Q: The target is the N-terminal domain-containing Rpn6 protein of Arachis, a 26S proteasome regulatory subunit: MDLSFSCPAAKIPRTSALQIALCKEMVVEVRLAALLTENKEFSEALTLLSSSVKEVRRLDDKLLLVDIELLESKLHFSLRNLPKAKVALTAARTAANAIYVPPAQQGAIDLQSGLLHAEEKD

The starting design is an 87-residue minibinder: GISKKEFLRKNGKLIKKADKLFEKLTEVEEEIAELAEEEPDDEEEEEEIQAEIRAKIAEMISLIREMRKIRKKLRKLQKEYKKQKKQ

Co-folded model of the target and the binder:
């Protein structure tokens, strides 16, 4: 399978080879974190993402940042850390408001928000 | 200090290393996808598939650690060169 990642940094003219390599690495790290999440390795996934978040912010890749922060929110939710889940969701929404996100991604943000709201009422 | 020629050489060497690791990472990820699509006939075959997936996840983690080392070297190299250039 050709991993033709749609890397936003690669779409910017005159983007350096270093930035492209970092963007590719971040996408793979997010996908691995998602795979770890499917295998219920929540703490390992969070450890991987904590470094990835810092690098994605340095790249100013808001589309990828939405993906990462939303995944972080889901992971903290799974670990029953509602305050951190809310912080991550807020970061995802803030990044999403700065750009156009696909409707499916906006829906995922809204779904997570609803889950957090429902859990707080308990 | 580091010259422009030496910077370009070191930077290019590290990028080539990162690209090679990325190619291996994508290869391993594809292998996991293929394993995940298999339909095991019994519990023994399912466990064999899952064990192989776990082993490949560990391989991906190791490759990512190597990529992170290269990323740190690249950032340090770029920072040193920019500092020199602005003096």
């Amino acid at each position: 399978m050709d991993l033709s990642f749609s890397c936003p940094a690669a779409k910017i003219p005159r983007t350096s080879a270093l930035q492209i390599a970092l963007c590719k690495e971040m996408v793979v790290e997010v996908r691995l974190a998602a795979l770890l999440t499917e295998n219920k390795e929540f703490s390992e996934a969070l450890t991987l993402l904590s470094s990835s978040v810092k690098e994605v912010r340095r790249l100013d890749d808001k589309l990828l940042l939405v993906d990462i922060e939303l995944l972080e929110s889901k992971l903290h939710f799974s670990l029953r850390n509602l305050p951190k889940a809310k912080v991550a969701l807020t970061a995802a929404r803030t990044a999403a408001n700065a750009i156009y996100v696909p409707p499916a991604q906006q829906g995922a943000i809204d779904l997570q928000s609803g889950l957090l709201h429902a859990e707080e009422k308990d | 200090g580091i010259s422009k020629k030496e910077f370009l050489r070191k930077n290019g060497k590290l990028i080539k290393k990162a690209d090679k690791l990325f190619e291996k990472l994508t290869e391993v990820e594809e292998e996991i996808a293929e394993l995940a699509e298999e339909e095991p006939d019994d519990e023994e075959e399912e466990e064999e598939i899952q064990a192989e997936i776990r082993a490949k996840i560990a391989e991906m983690i190791s490759l990512i650690r190597e990529m992170r080392k290269i990323r740190k070297k690249l950032r340090k190299l770029q920072k040193e060169y920019k500092k020199q250039k602005k003096q």

How does it sit?

A: Two binder helices lie against a mostly helical site. On the first, Phe22 covers target Lys24 and Val28, and Ile32 meets target Leu35. On the second, Met60 and Ile64 contact target Leu32, while Arg68, Arg71 and Arg75 pair with target Glu29, Glu25 and Glu55 respectively. All structures and changes in binding here are predictions, not measurements.

Q: Is the F22Y mutant predicted to be an improvement or a regression?

A: An improvement, and it becomes the working design. Tyrosine keeps the ring against target Lys24 and Val28 and adds a hydroxyl. The contacts are unchanged, so they don't explain the gain.

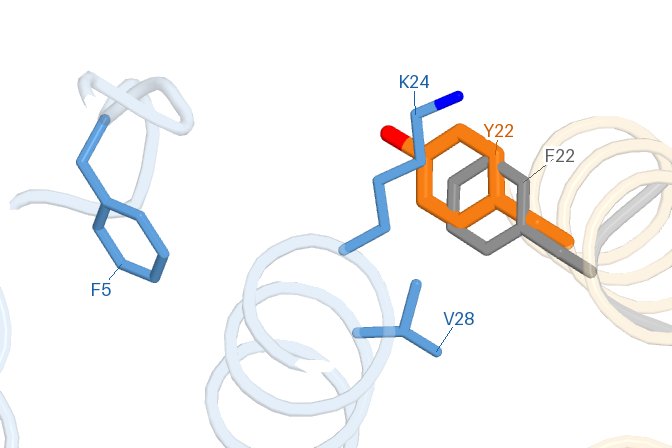
F22Y, with the old side chain gray, the new one orange, and target Phe5, Lys24 and Val28 blue. Each close-up shows one of several predicted models, with close polar atoms joined by dashes; some don't hold up in repeat predictions, and the text doesn't count them.

Q: Does I32L give better predicted affinity than the working design has?

A: No, poorer. Either side chain touches target Leu35, but the second helix changes its contacts: binder Ile64 trades target Val28 for Leu48, and binder Arg71 packs less against target Glu25. Isoleucine's branching may seat the binder better.

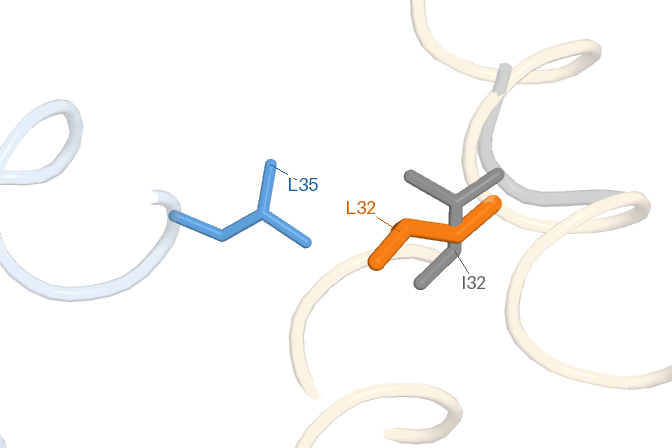
I32L beside target Leu35.

Q: Is I15N expected to make the binder less effective?

A: Yes, less effective. Asparagine still meets target Ala17, but a methyl group offers its amide no hydrogen bond, which may make the contact costly.

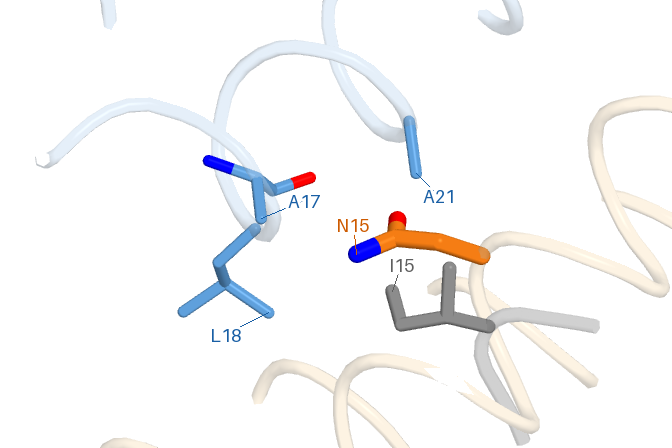
I15N near target Ala17, Leu18 and Ala21.

Q: Does Y22A+L74F come out as an improvement or a regression in modelled binding?

A: A large regression, with no reliable placement on the target. It removes the ring covering target Lys24 and Val28 and enlarges the side chain facing target Leu18. Either substitution could be responsible.

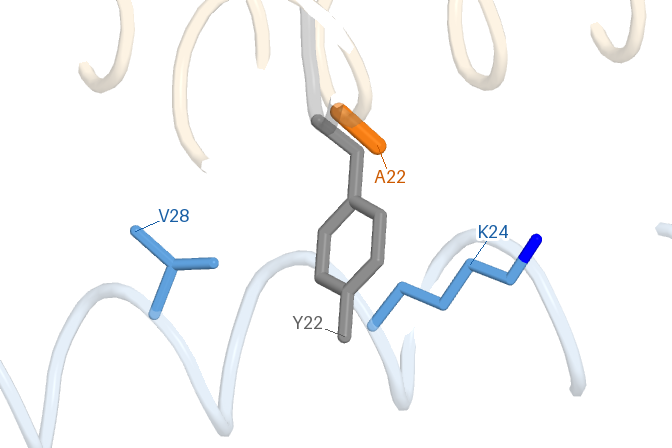
Y22A with target Lys24 and Val28.

Q: Does I15A raise predicted affinity?

A: Yes, greatly, and it joins F22Y in the working design. Alanine only grazes target Ala17, while binder Met67 gains contact with target Lys24. A small nonpolar residue may let the helices settle closer than isoleucine or asparagine allows.

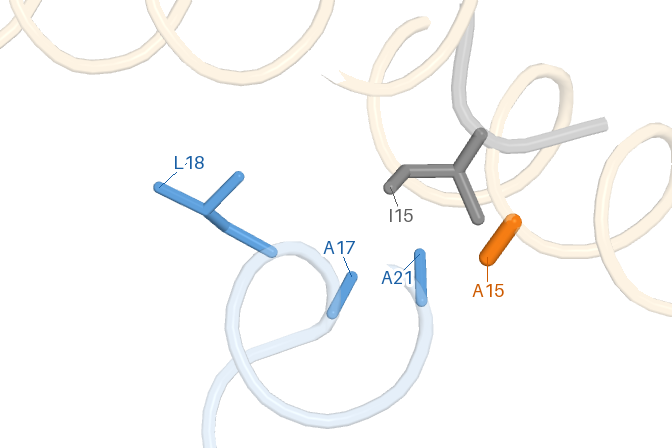
I15A near target Ala17, Leu18 and Ala21.

Q: Does M67L weaken computed binding?

A: Yes. Methionine spans target Lys24 and Glu25, whereas leucine keeps only Glu25, probably because it lacks the reach.

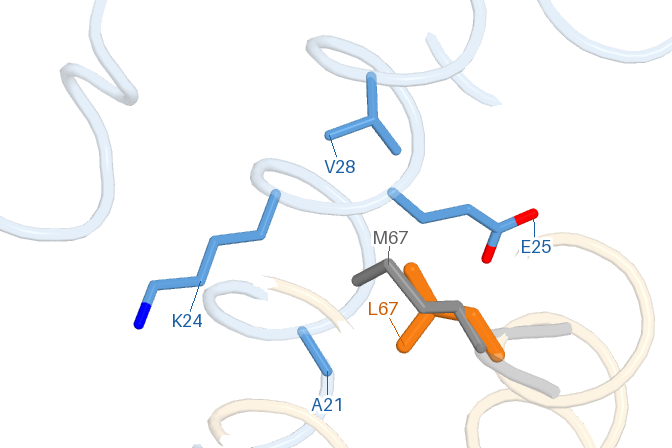
M67L among target Ala21, Lys24, Glu25 and Val28.

Q: Is R71I a predicted step forward or back?

A: Neither; it performs on par and is not kept. Arginine's salt bridges to target Glu25 and Glu55 give way to isoleucine's packing against Ala21, Leu22 and Glu25. Nonpolar contact may offset the lost charge pairing.

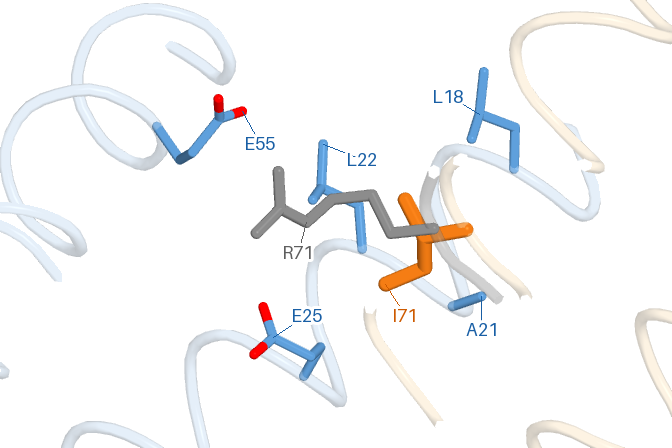
R71I with target Leu18, Ala21, Leu22, Glu25 and Glu55.

Q: Does Q50H bring better expected affinity?

A: No, about equal. Glutamine only brushes target Asn39 and histidine finds no lasting partner, so this position seems peripheral.

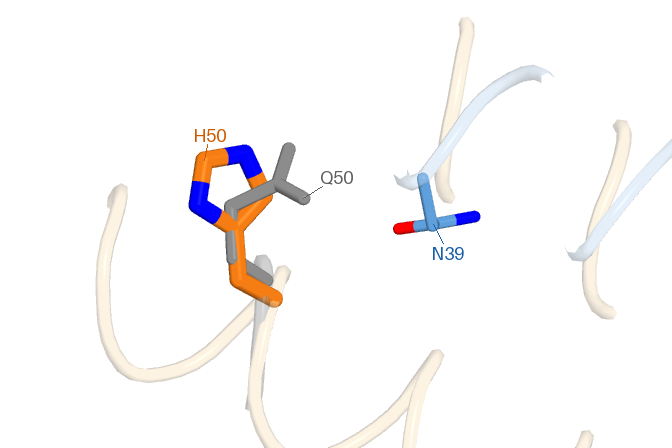
Q50H near target Asn39.

Q: Does I61V render the binder less effective in the predictions?

A: No, equally effective. Both side chains just skim target Leu32, so the missing carbon probably contributes little. The working design stays as it is.

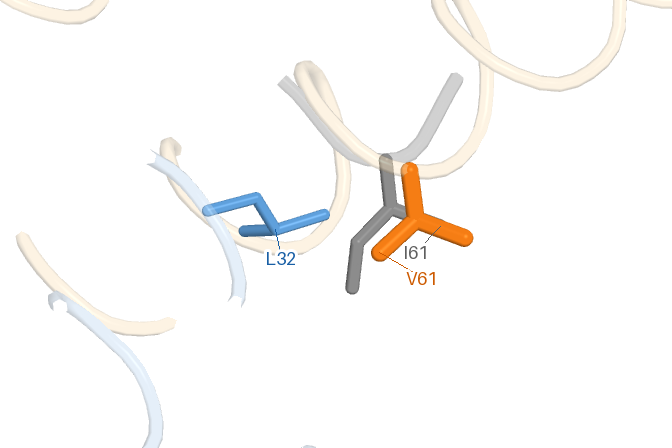
I61V beside target Leu32.

Q: Is A33I+M60L modelled as an improvement or a regression?

A: A large regression, leaving no dependable bound arrangement. Binder Ala33 has no regular target contact, while Met60 lies against target Leu32 and Leu35. Added bulk at 33 or a less flexible side chain at 60 could be to blame.

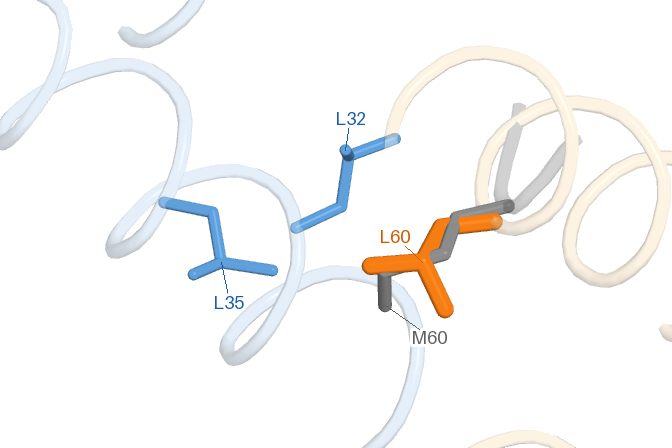
M60L with target Leu32 and Leu35.

Q: Does E29I+M67F improve predicted affinity?

A: No, it is about equal, and the pair is not kept. Isoleucine gives up the salt bridge to target Arg31 but still touches it, adding Met1 and Leu3. Phenylalanine retains target Lys24 and Glu25 and adds Val28. Gains and losses may cancel.

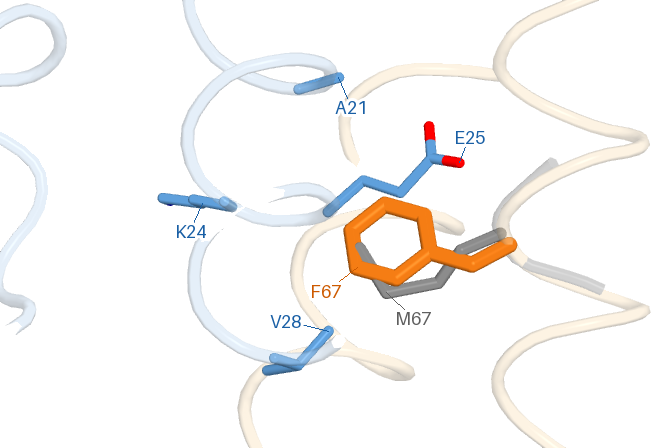
M67F among target Ala21, Lys24, Glu25 and Val28.

Q: Is the binder expected to be less effective with Y22K?

A: Yes, far less. Lysine loses the ring's hold on target Lys24 and Val28, and the binder shifts. Binder Asp19 loses its salt bridge to target Lys24, and binder Glu29 and Ile32 no longer rest against target Arg31 and Leu35. The ring appears to anchor the first helix, and a positive charge may be unwelcome near Lys24.

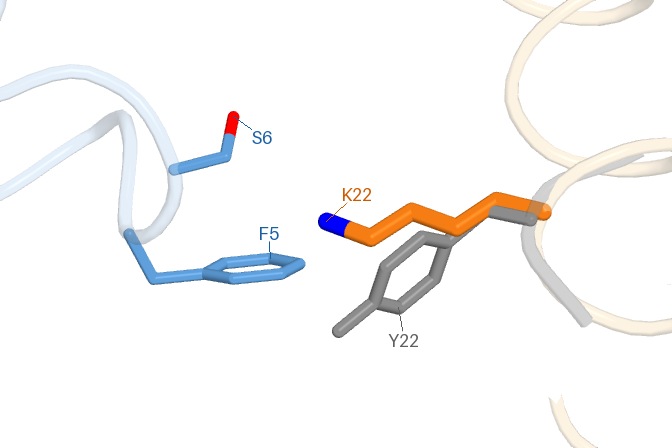
Y22K with target Phe5 and Ser6, the old binder laid onto the new pose.

Q: For computed binding, is R68H a gain or a loss?

A: A large loss, and the binder's position becomes uncertain. Arginine bridges target Glu25 and Glu29 and hydrogen-bonds to Ser51. Histidine, shorter and mostly uncharged, probably cannot sustain that network.

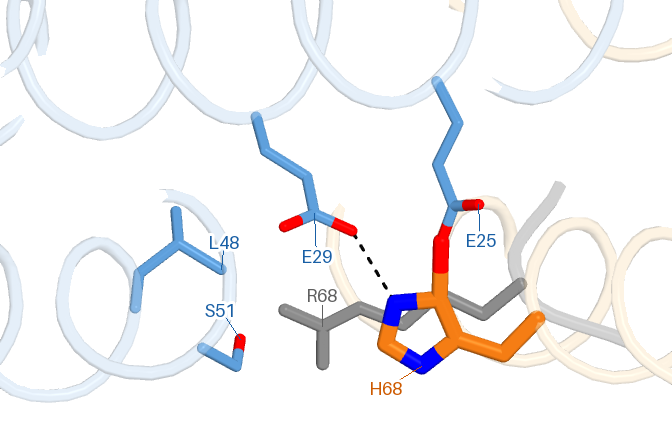
R68H with target Glu25, Glu29, Leu48 and Ser51.

Q: Does L25G give higher predicted affinity?

A: No, about equal, so leucine stays. Its contact with target Val28 disappears, but binder Met67 now reaches Val28, Tyr22 reaches target Val27, and Thr26 hydrogen-bonds to target Arg31. The neighbors seem to compensate.

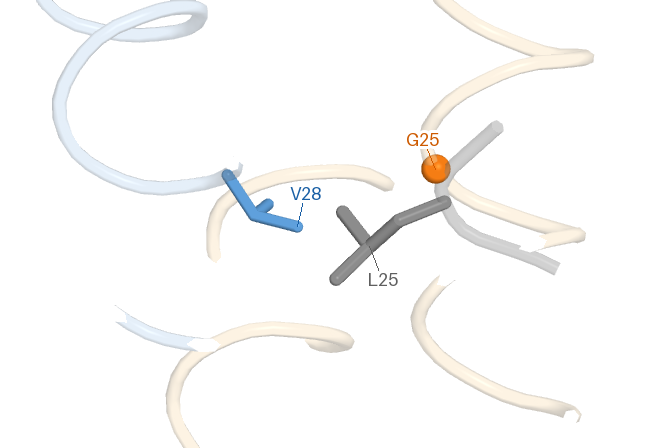
L25G beside target Val28.

Q: Does E30M+I57N make modelled binding less effective?

A: Yes, much less, with no trustworthy fit to the target. Binder Glu30 has no stable target partner, and Ile57 lightly touches target Leu32, Leu36 and Asn39. An amide may suit that leucine-rich patch poorly, though neither substitution is tested alone.

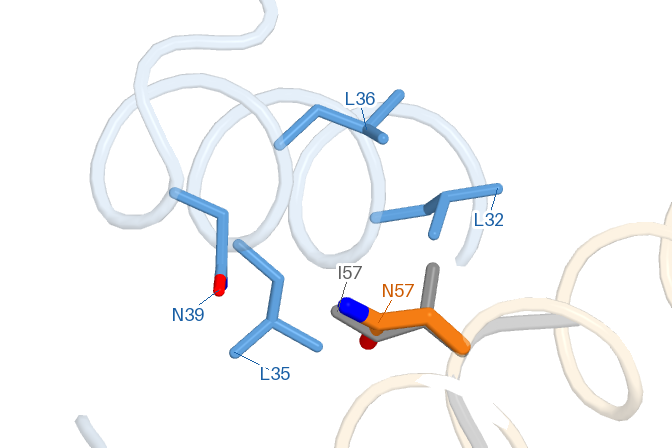
I57N with target Leu32, Leu35, Leu36 and Asn39, the mutant laid onto the earlier design's pose.

Q: Is A18D+D19L a predicted improvement or a regression?

A: A large regression. Where alanine only grazes target Ala21, aspartate presses a charge against it, and leucine at 19 forfeits the salt bridge to target Lys24. Both could hurt.

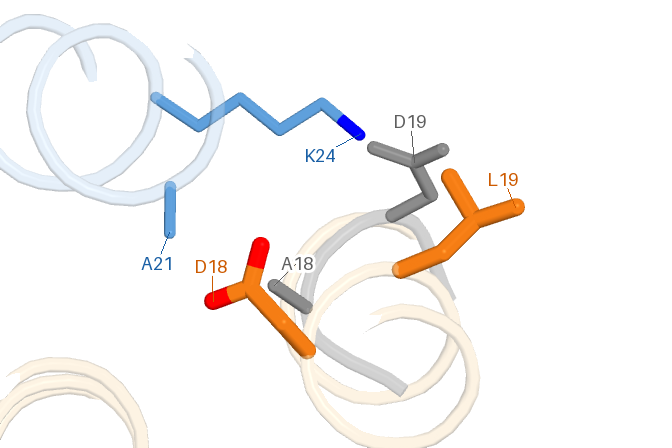
A18D+D19L with target Ala21 and Lys24.

Q: Does L25D+E29V give better computed affinity than the working design has?

A: Yes, better, and both are kept. Aspartate maintains leucine's contact with target Val28 and takes over the salt bridge to target Arg31 from binder Glu29. Valine lies against target Leu3 and Arg31. Binder Tyr22 also gains target Val27 and a hydrogen bond to Arg31. Moving the charge may organize this patch better, but the credit belongs to the pair.

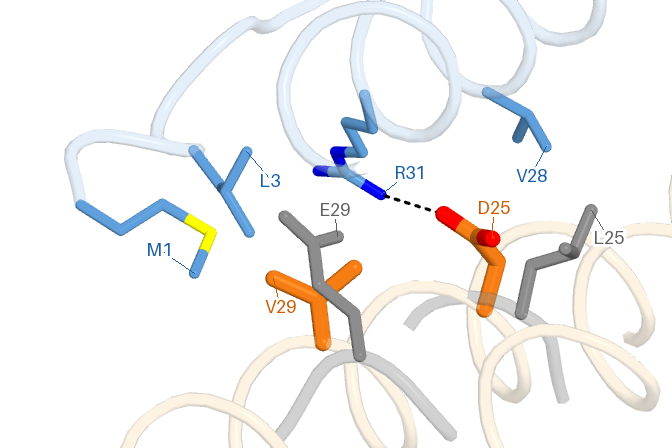
L25D+E29V with target Met1, Leu3, Val28 and Arg31.

Q: Which design is best overall?

A: The one with I15A+F22Y+L25D+E29V, predicted to bind far better than the start, with a confidently modelled interface: GISKKEFLRKNGKLAKKADKLYEKDTEVVEEIAELAEEEPDDEEEEEEIQAEIRAKIAEMISLIREMRKIRKKLRKLQKEYKKQKKQ

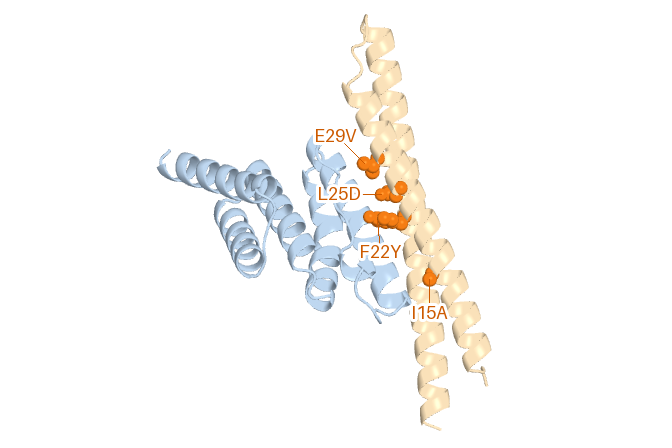
The final complex, target pale blue and binder pale orange, with side chains that differ from the start as orange spheres.

Q: What does this target want from a binder?

A: On the binder's first helix, the predictions favor a small nonpolar residue at 15 and an aromatic ring at 22, preferably tyrosine, over target Lys24 and Val28. Acids at 19 and 25 pair with target Lys24 and Arg31, the latter alongside valine at 29. Isoleucine at 32 suits target Leu35.

On the second helix, the favored design has nonpolar Met60 and Ile64 over target Leu32, a side chain at 67 long enough to reach target Lys24, and Leu74 against target Leu18. Arginine at 68 serves target Glu25 and Glu29. Arg71 and Arg75 add salt bridges, although 71 tolerates isoleucine, and positions 50 and 61 accept the substitutions tried.

The predictions argue against losing the ring at 22 or the arginine at 68, against asparagine at 15, and against leucine at 32 or 67. Polar or charged groups at 18 and 57, beside nonpolar target surface, also look risky, though that evidence comes only from paired substitutions.